Side-chain replacements in a minibinder against the chaperone LpfB

The target was the chaperone LpfB of Salmonella typhimurium: GGVALSSTRVIYDGSRKEASLTVNNKSTTDEFLIQSWIDDANGNKKTPFIITPPLFKLSPTKNNVLRIVNTTNTLPQDRESVYWINVKAIPAKSEDAEAKNVLQIAVRTRLKLFYRPAGLKGNSMDGWNKLQFTSAGANQIKVENPSAFNLTFNKFYANGRDIEKTGMVPAKGSLNIELPAGTGKVSEVKYNIINDFGTAGDMLTQRVN

The starting design was a minibinder of 73 residues: MSKYEKALKDIKKVGKNGPPFKAIKIGKGIYVPFLDENVNITSEELEKIAKKLFKEVSKYFPNLKLIIAKLEK

The predicted pose of the binder on its target:
């Protein structure tokens, strides 16, 4: 038993005063120190959001709610913005905590925080089949996203090859995807996008122009 | 070179083909934080890596206790 999060991404509804993320200690014996923070794509912690509490002890079988608050009201209202929530669980104490030689393995989870303005029309799925793909230099595909939502690839295939290093196409932005050497000309891609609940959608096919 | 420094050096090699990590000494223990982008590390993958790390570190430390803290969805 370890610590569970209630979701794999958080949608901050711009019409609301806060978003939440629940941390559940599924262990019957172990206490954890839970540390959380928000940063941008470059790891800069100066962001329009705070997350609270930033540090707390989580007793066995208990849960607690992390609250995320937009503090500045300066974010664009015509598109989604993206930030990252970091949650780190550190085993604090157990009956074995006084062992002298300990190898302690802890996972820091970094998950997306999407600020979604209240006035955006439609939903993120509307833009999935509107991604535009073009050849860009040697062994690259440029993906353009005309929608107002950030779109994260789950699977991406070029010439039948699974391209593992993809990413997220920013709202009203683009992403360059590196292709393995020797891939050749790609005329068609197949992909799916991760929805608001962290589940992969249906596979889509698009032409590369 | 201390037993901690030797262990830290050896376990860096374990992570070549797995999730990136940096191991650090905390008190009398070795702490190995892993970064899990988008909650993609499975419990099975983590346990496999943890067993390899445990094997390398136990060469230098008798009665080594392994503690794993993983966030699950």
């Amino acid at each position: 038993g370890g610590v569970a999060l209630s979701s794999t991404r958080v949608i901050y509804d711009g019409s609301r005063k806060e978003a939440s993320l629940t941390v559940n200690n599924k262990s019957t014996t172990d206490e954890f120190l839970i540390q959380s923070w928000i940063d941008d794509a470059n790891g800069n912690k100066k962001t329009p959001f705070i997350i609270t509490p930033p540090l707390f002890k989580l007793s066995p079988t208990k849960n607690n709610v992390l609250r995320i608050v937009n503090t500045t009201n300066t974010l664009p209202q015509d598109r989604e913005s993206v930030y990252w929530i970091n949650v780190k669980a550190i085993p604090a104490k157990s009956e074995d905590a006084e062992a002298k030689n300990v190898l302690q393995i802890a996972v820091r989870t970094r998950l997306k925080l999407f600020y979604r303005p209240a006035g955006l029309k439609g939903n993120s799925m509307d833009g999935w089949n509107k991604l535009q793909f073009t050849s860009a230099g040697a062994n690259q595909i440029k993906v353009e996203n005309p929608s107002a939502f950030n779109l994260t690839f789950n699977k991406f295939y070029a010439n039948g090859r699974d391209i593992e290093k993809t990413g997220m196409v920013p709202a009203k932005g683009s992403l360059n995807i590196e292709l393995p050497a020797g891939t050749g000309k790609v005329s068609e891609v197949k992909y799916n996008i991760i929805n608001d609940f962290g589940t992969a959608g249906d596979m889509l096919t698009q032409r590369v122009n | 070179m201390s037993k901690y420094e030797k262990a830290l050096k050896d376990i860096k090699k374990v992570g070549k083909n797995g999730p990136p990590f940096k191991a650090i000494k905390i008190g009398k223990g070795i702490y190995v934080p892993f970064l899990d982008e988008n909650v993609n590390i499975t419990s099975e993958e983590l346990e496999k890596i943890a067993k390899k790390l445990f094997k390398e570190v136990s060469k230098y430390f008798p009665n080594l206790k392994l503690i794993i803290a993983k966030l699950e969805k």

The site centred on the target strand from Val102 to Lys112. The binder's second strand (Ile30 to Glu37) paired with one edge of it, while its third (Lys65 to Glu72) paired with the other edge and with the target's N-terminal strand. Every structure and outcome described here was computed, and none was measured. Each trial was made on the best design so far, called the reference, and compared with it.

Trial 1 put glutamine in place of binder Pro62, a loop residue that grazed target Asn101. The predicted effect was negative. No reliable binding mode emerged, perhaps because the rigid proline had helped to shape the loop leading into the third strand.

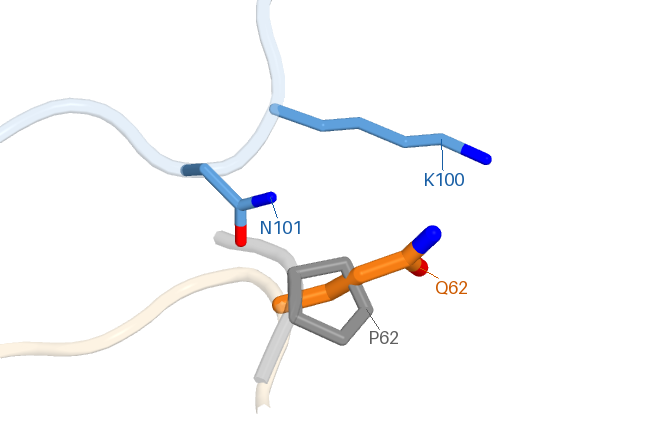
Glutamine in place of Pro62 near target Lys100 and Asn101, with the earlier binder overlaid on the new pose (old side chain gray, new orange, target residues blue). Here and below, any dashes link polar atoms that lie close in one sampled model; the text goes by what most predictions agree on, which may be fewer bonds.

Trial 2 put glutamine in place of binder Val39, which rested on target Thr8 from a loop. The variant scored about level with the reference and was not kept. Glutamine additionally reached target Leu5, Thr109 and Leu111 and hydrogen-bonded to the Ser7 backbone, but binder Leu46 left target Val107, possibly offsetting the gain.

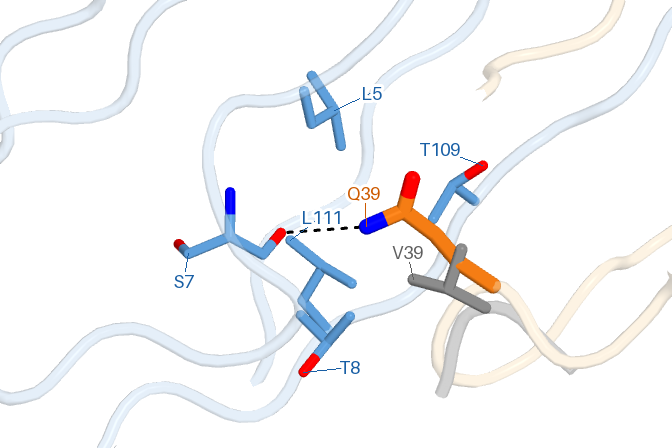
Glutamine in place of Val39, with target Leu5, Ser7, Thr8, Thr109 and Leu111.

In trial 3, valine stood in place of binder Leu64, a loop residue lying against target Asn101, Val102 and Leu103. The predicted effect was probably negative. The complex could not be modelled with confidence; valine may have been too short to cover this patch.

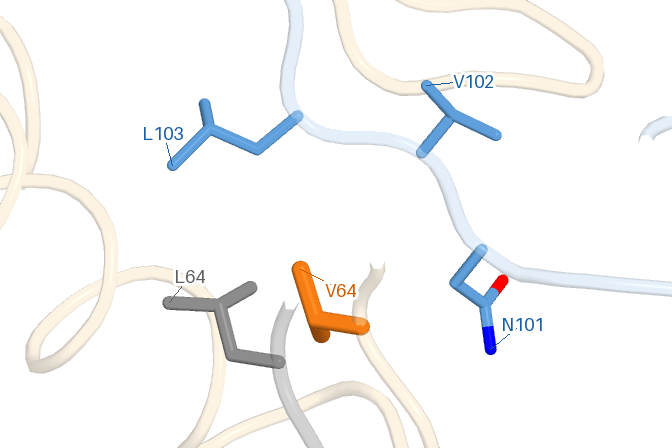
Valine in place of Leu64, with target Asn101, Val102 and Leu103.

Trial 4 put tryptophan in place of binder Glu72, which paired with the backbone of target Val3 and Leu5 and touched Ala4. Predicted affinity was essentially unchanged, and the reference stood. The binder shifted, laying the ring along target Leu5 to Thr8. This packing and new contacts elsewhere may only have compensated for the lost backbone bonds.

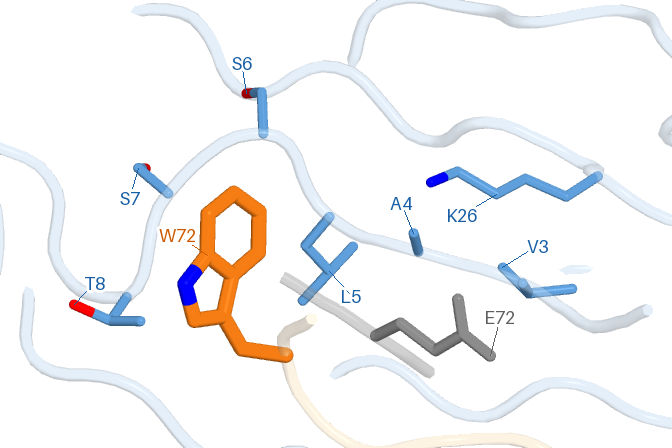
Tryptophan in place of Glu72, with target Val3 through Thr8.

Trial 5 tested tryptophan in place of binder Ile30, which made backbone hydrogen bonds with target Val102 and Gln104 and leaned on Leu103. The variant was predicted to bind more weakly. It had no dependable placement, so a poor fit of the bulky ring was only a conjecture.

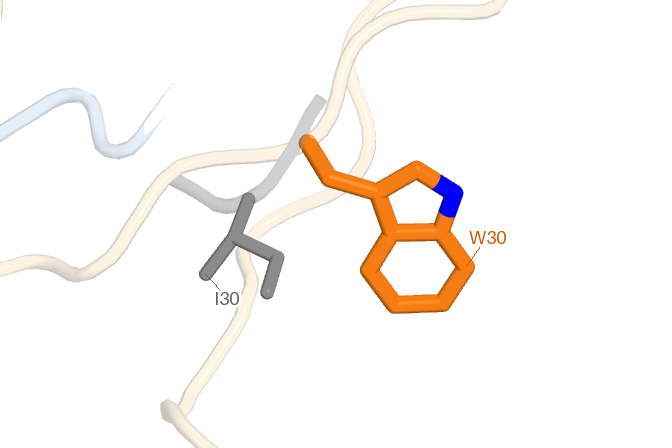
Tryptophan in place of Ile30, with the earlier binder overlaid on the new pose.

Trial 6 put tryptophan in place of binder Asn38, a loop residue bonded backbone to backbone with target Arg110. The variant outperformed the reference in silico and succeeded it. The tryptophan only brushed target Val107 and Arg108, but binder Asn40 now engaged target Thr109 and Arg110, and binder Ile41 met target Val107. The benefit may therefore have come from a rearranged loop.

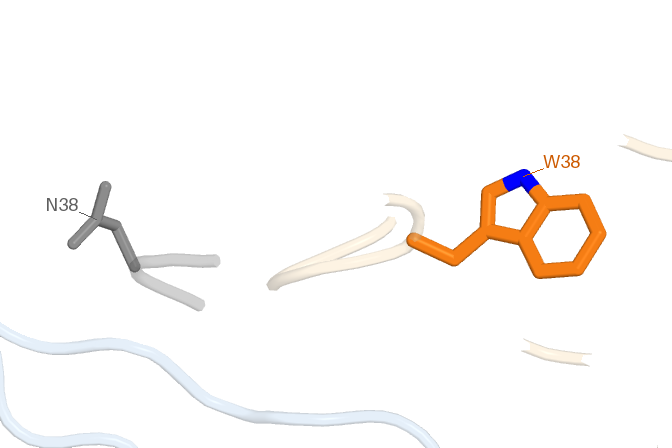
Tryptophan in place of Asn38, with the earlier binder overlaid on the new pose.

Trial 7 put tryptophan in place of binder Asn40, which hydrogen-bonded to the backbone of target Arg108 and Arg110 and lay against Thr109. This replacement was expected to reduce affinity greatly. No convincing complex was found. A small polar residue plausibly suited this close approach to the target backbone better than a large ring.

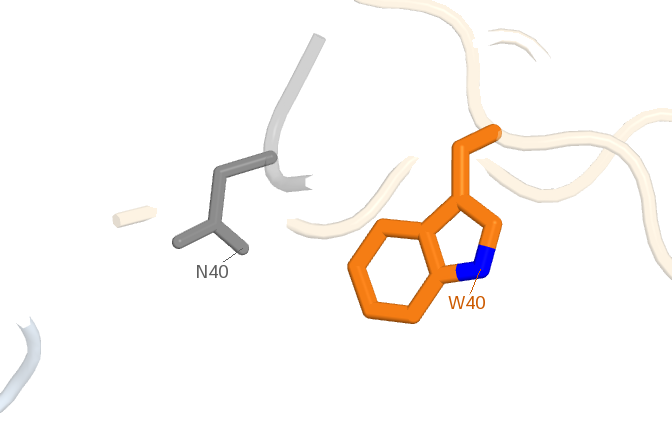
Tryptophan in place of Asn40, with the earlier binder overlaid on the new pose.

In trial 8, tyrosine stood in place of binder Ala69, which paired with target Ile105 and Val107 and contacted target Phe32 and Pro91. The variant scored far below the reference. Its position was uncertain, but a space suited to a methyl group probably could not take a ring without disturbing the strand pairing.

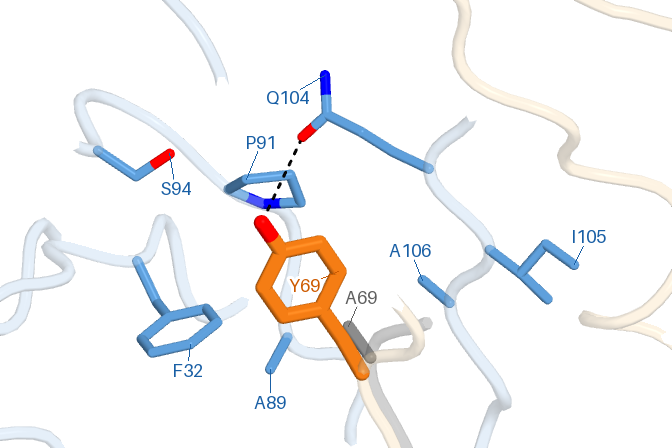
Tyrosine in place of Ala69, with target Phe32, Ala89, Pro91 and Ile105.

Trial 9 combined three binder replacements: asparagine in place of Ile24, and alanine in place of both Leu64 and Lys73. Ile24 had no lasting target contact, Leu64 covered target Asn101 to Leu103, and Lys73 touched target Thr8. The predicted effect was strongly negative, and no trustworthy complex resulted. Lost interface packing or a destabilized binder fold could have been responsible, but no single replacement could be blamed.

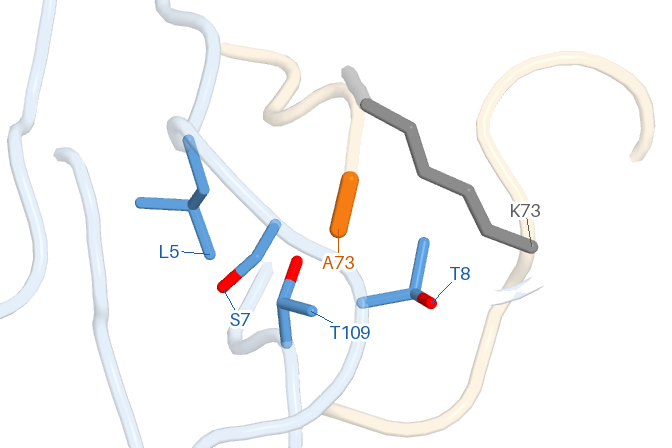
Alanine in place of Lys73, with target Leu5, Ser7, Thr8 and Thr109.

Trial 10 put glutamate in place of binder Pro33, a second-strand residue with no persistent target contact. The variant was predicted to bind more tightly and became the reference. Glutamate formed salt bridges with target Lys88 and Arg108, and its neighbours gained backbone bonds to target Ala106 and Arg108, although the contacts acquired in trial 6 were lost. Charge pairing and the removal of proline, which fits poorly in a regular strand, may both have helped.

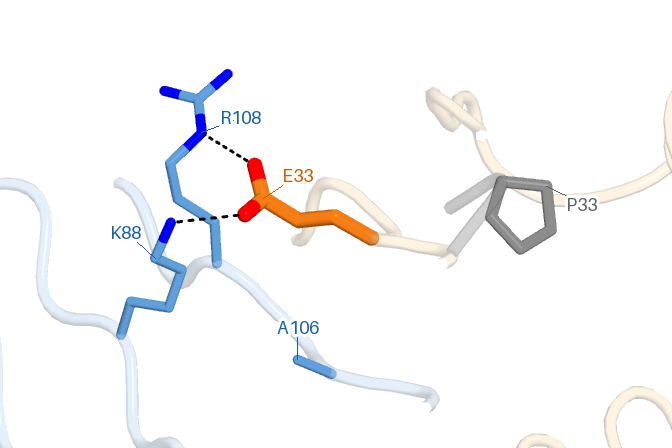
Glutamate in place of Pro33 near target Lys88, Ala106 and Arg108, with the earlier binder overlaid on the new pose.

Trial 11 tested valine in place of binder Ile68, which lightly touched target Pro91 and Ile105. The predicted effect was neutral, so isoleucine stayed. Valine settled against target Ile105, and binder Lys65 gained a salt bridge to target Glu95. Either beta-branched side chain apparently served the strand.

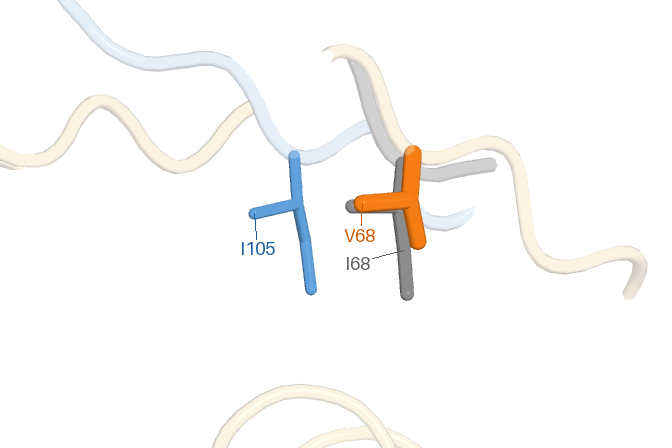
Valine in place of Ile68, with target Ile105.

Trial 12 again put valine in place of binder Leu64, which still covered target Asn101 to Leu103 in a reference now carrying Glu33 and Trp38. The variant underperformed in silico. Valine retained target Asn101 and Val102 but missed Leu103, supporting the inference that leucine's extra length mattered.

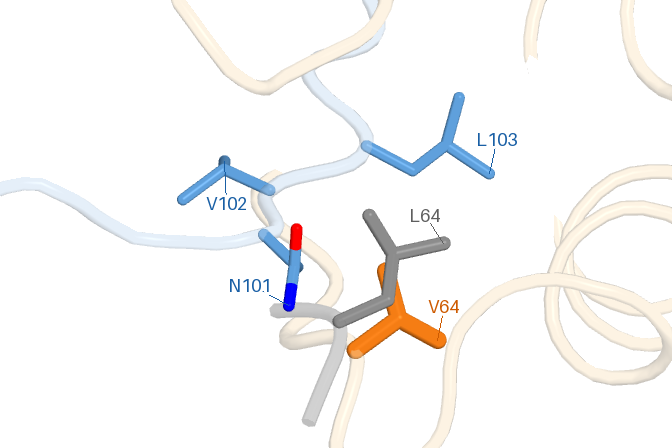
Valine in place of Leu64, with target Asn101, Val102 and Leu103.

Trial 13 put asparagine in place of binder Trp38, valine in place of Ile67 and lysine in place of Glu72. Trp38 by then rested on target Thr152. Ile67 touched target Pro91 and Val102 and paired with Leu103 and Ile105, while Glu72 engaged target Gly1 to Val3. The combination was expected to enhance affinity, and all three replacements were carried forward. Asn38 restored the backbone bond to target Arg110, Val67 kept the isoleucine's contacts, and Lys72 held target Gly1 and Val3 but released Gly2. These modest differences did not reveal the source of the gain.

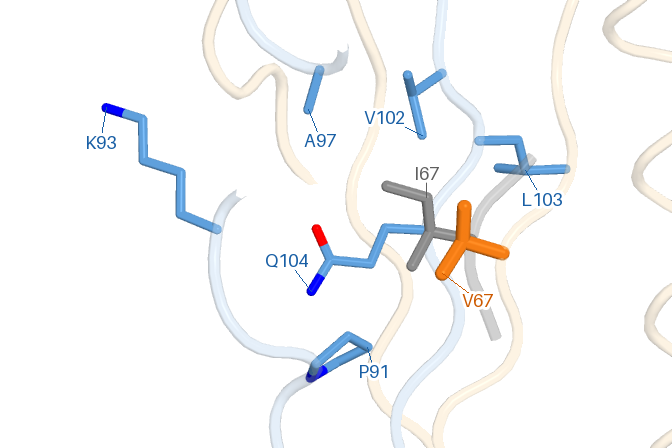
Valine in place of Ile67, with target Pro91, Val102, Leu103 and Gln104.

Trial 14 returned glutamate in place of binder Lys72, which touched target Gly1 and paired with Val3. The variant scored about the same as the reference, and lysine remained. Glu72 added hydrogen bonds to the backbone of target Gly2 and Leu5, to no evident advantage. The preceding gain thus more likely came from position 38, position 67 or both.

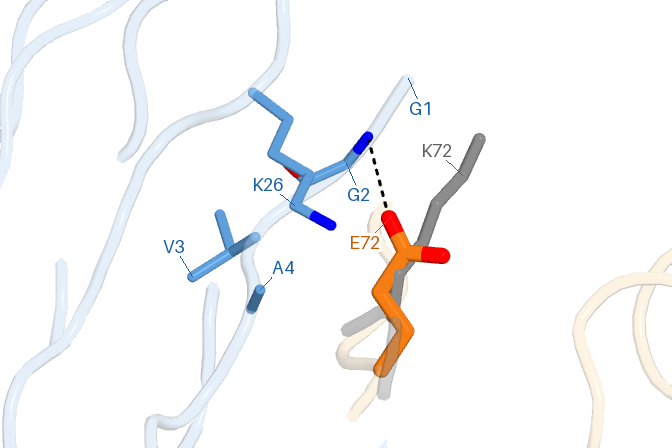
Glutamate in place of Lys72, with target Gly1 through Ala4 and Lys26.

Trial 15 put glutamate in place of binder Asp36, which paired with target Arg108 and Arg110. Expected affinity hardly moved, and aspartate was retained. The longer side chain reached target Val107 and hydrogen-bonded to Thr109, while binder Asn38 lost its backbone bond to target Arg110. The pairing at position 36, which both residues preserved, probably mattered more than side-chain length.

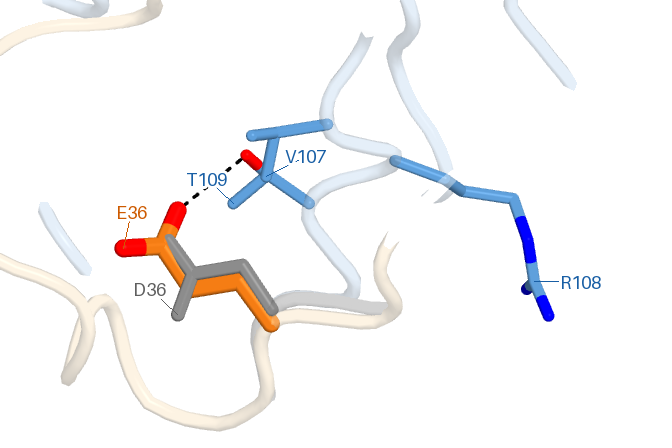
Glutamate in place of Asp36, with target Val107, Arg108 and Thr109.

Trial 16 revisited tryptophan in place of binder Ile30, still paired with target Val102 and Gln104 and resting on Leu103. The variant scored below the reference. Tryptophan kept those contacts, but binder Phe61 and Pro62 lost target Asn101, and binder Leu64 lost target Leu103. The ring may have crowded that loop away, which would also fit trial 5.

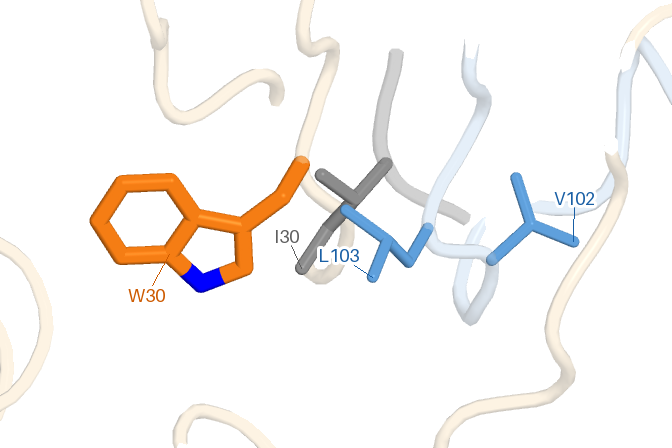
Tryptophan in place of Ile30, with target Val102 and Leu103.

The best design came from trial 13 and scored far above the start. It carried glutamate in place of Pro33, valine in place of Ile67 and lysine in place of Glu72: MSKYEKALKDIKKVGKNGPPFKAIKIGKGIYVEFLDENVNITSEELEKIAKKLFKEVSKYFPNLKLVIAKLKK

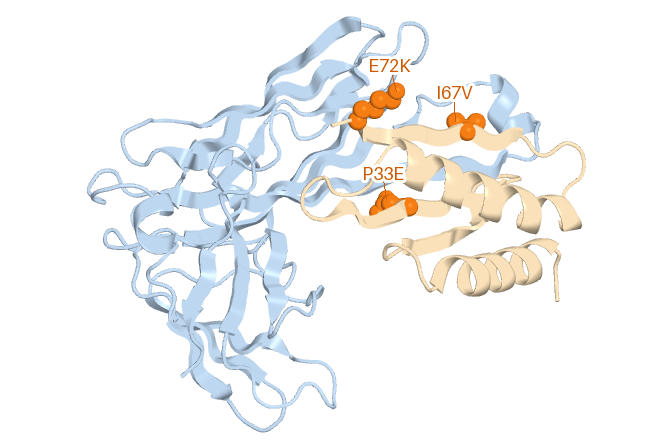
The final complex, with the target pale blue, the binder pale orange and the side chains that differ from the start as orange spheres.

Overall, the predictions favored a binder that paired along both edges of the target strand, through binder positions 30 to 38 and 65 to 69, and met target Val3 through positions 70 to 72. They favored glutamate over proline at binder position 33, facing target Lys88 and Arg108. Around target Leu103 they preferred aliphatic side chains of the appropriate size, isoleucine at 30 and leucine at 64, and beside target Phe32 and Pro91 they preferred a small residue, alanine, at 69. Binder positions 36, 39, 68 and 72 tolerated the alternatives tried, and added contacts there brought no predicted gain. The replacements to avoid were large aromatic rings at 30, 40 and 69, a shorter side chain at 64, and glutamine in place of Pro62.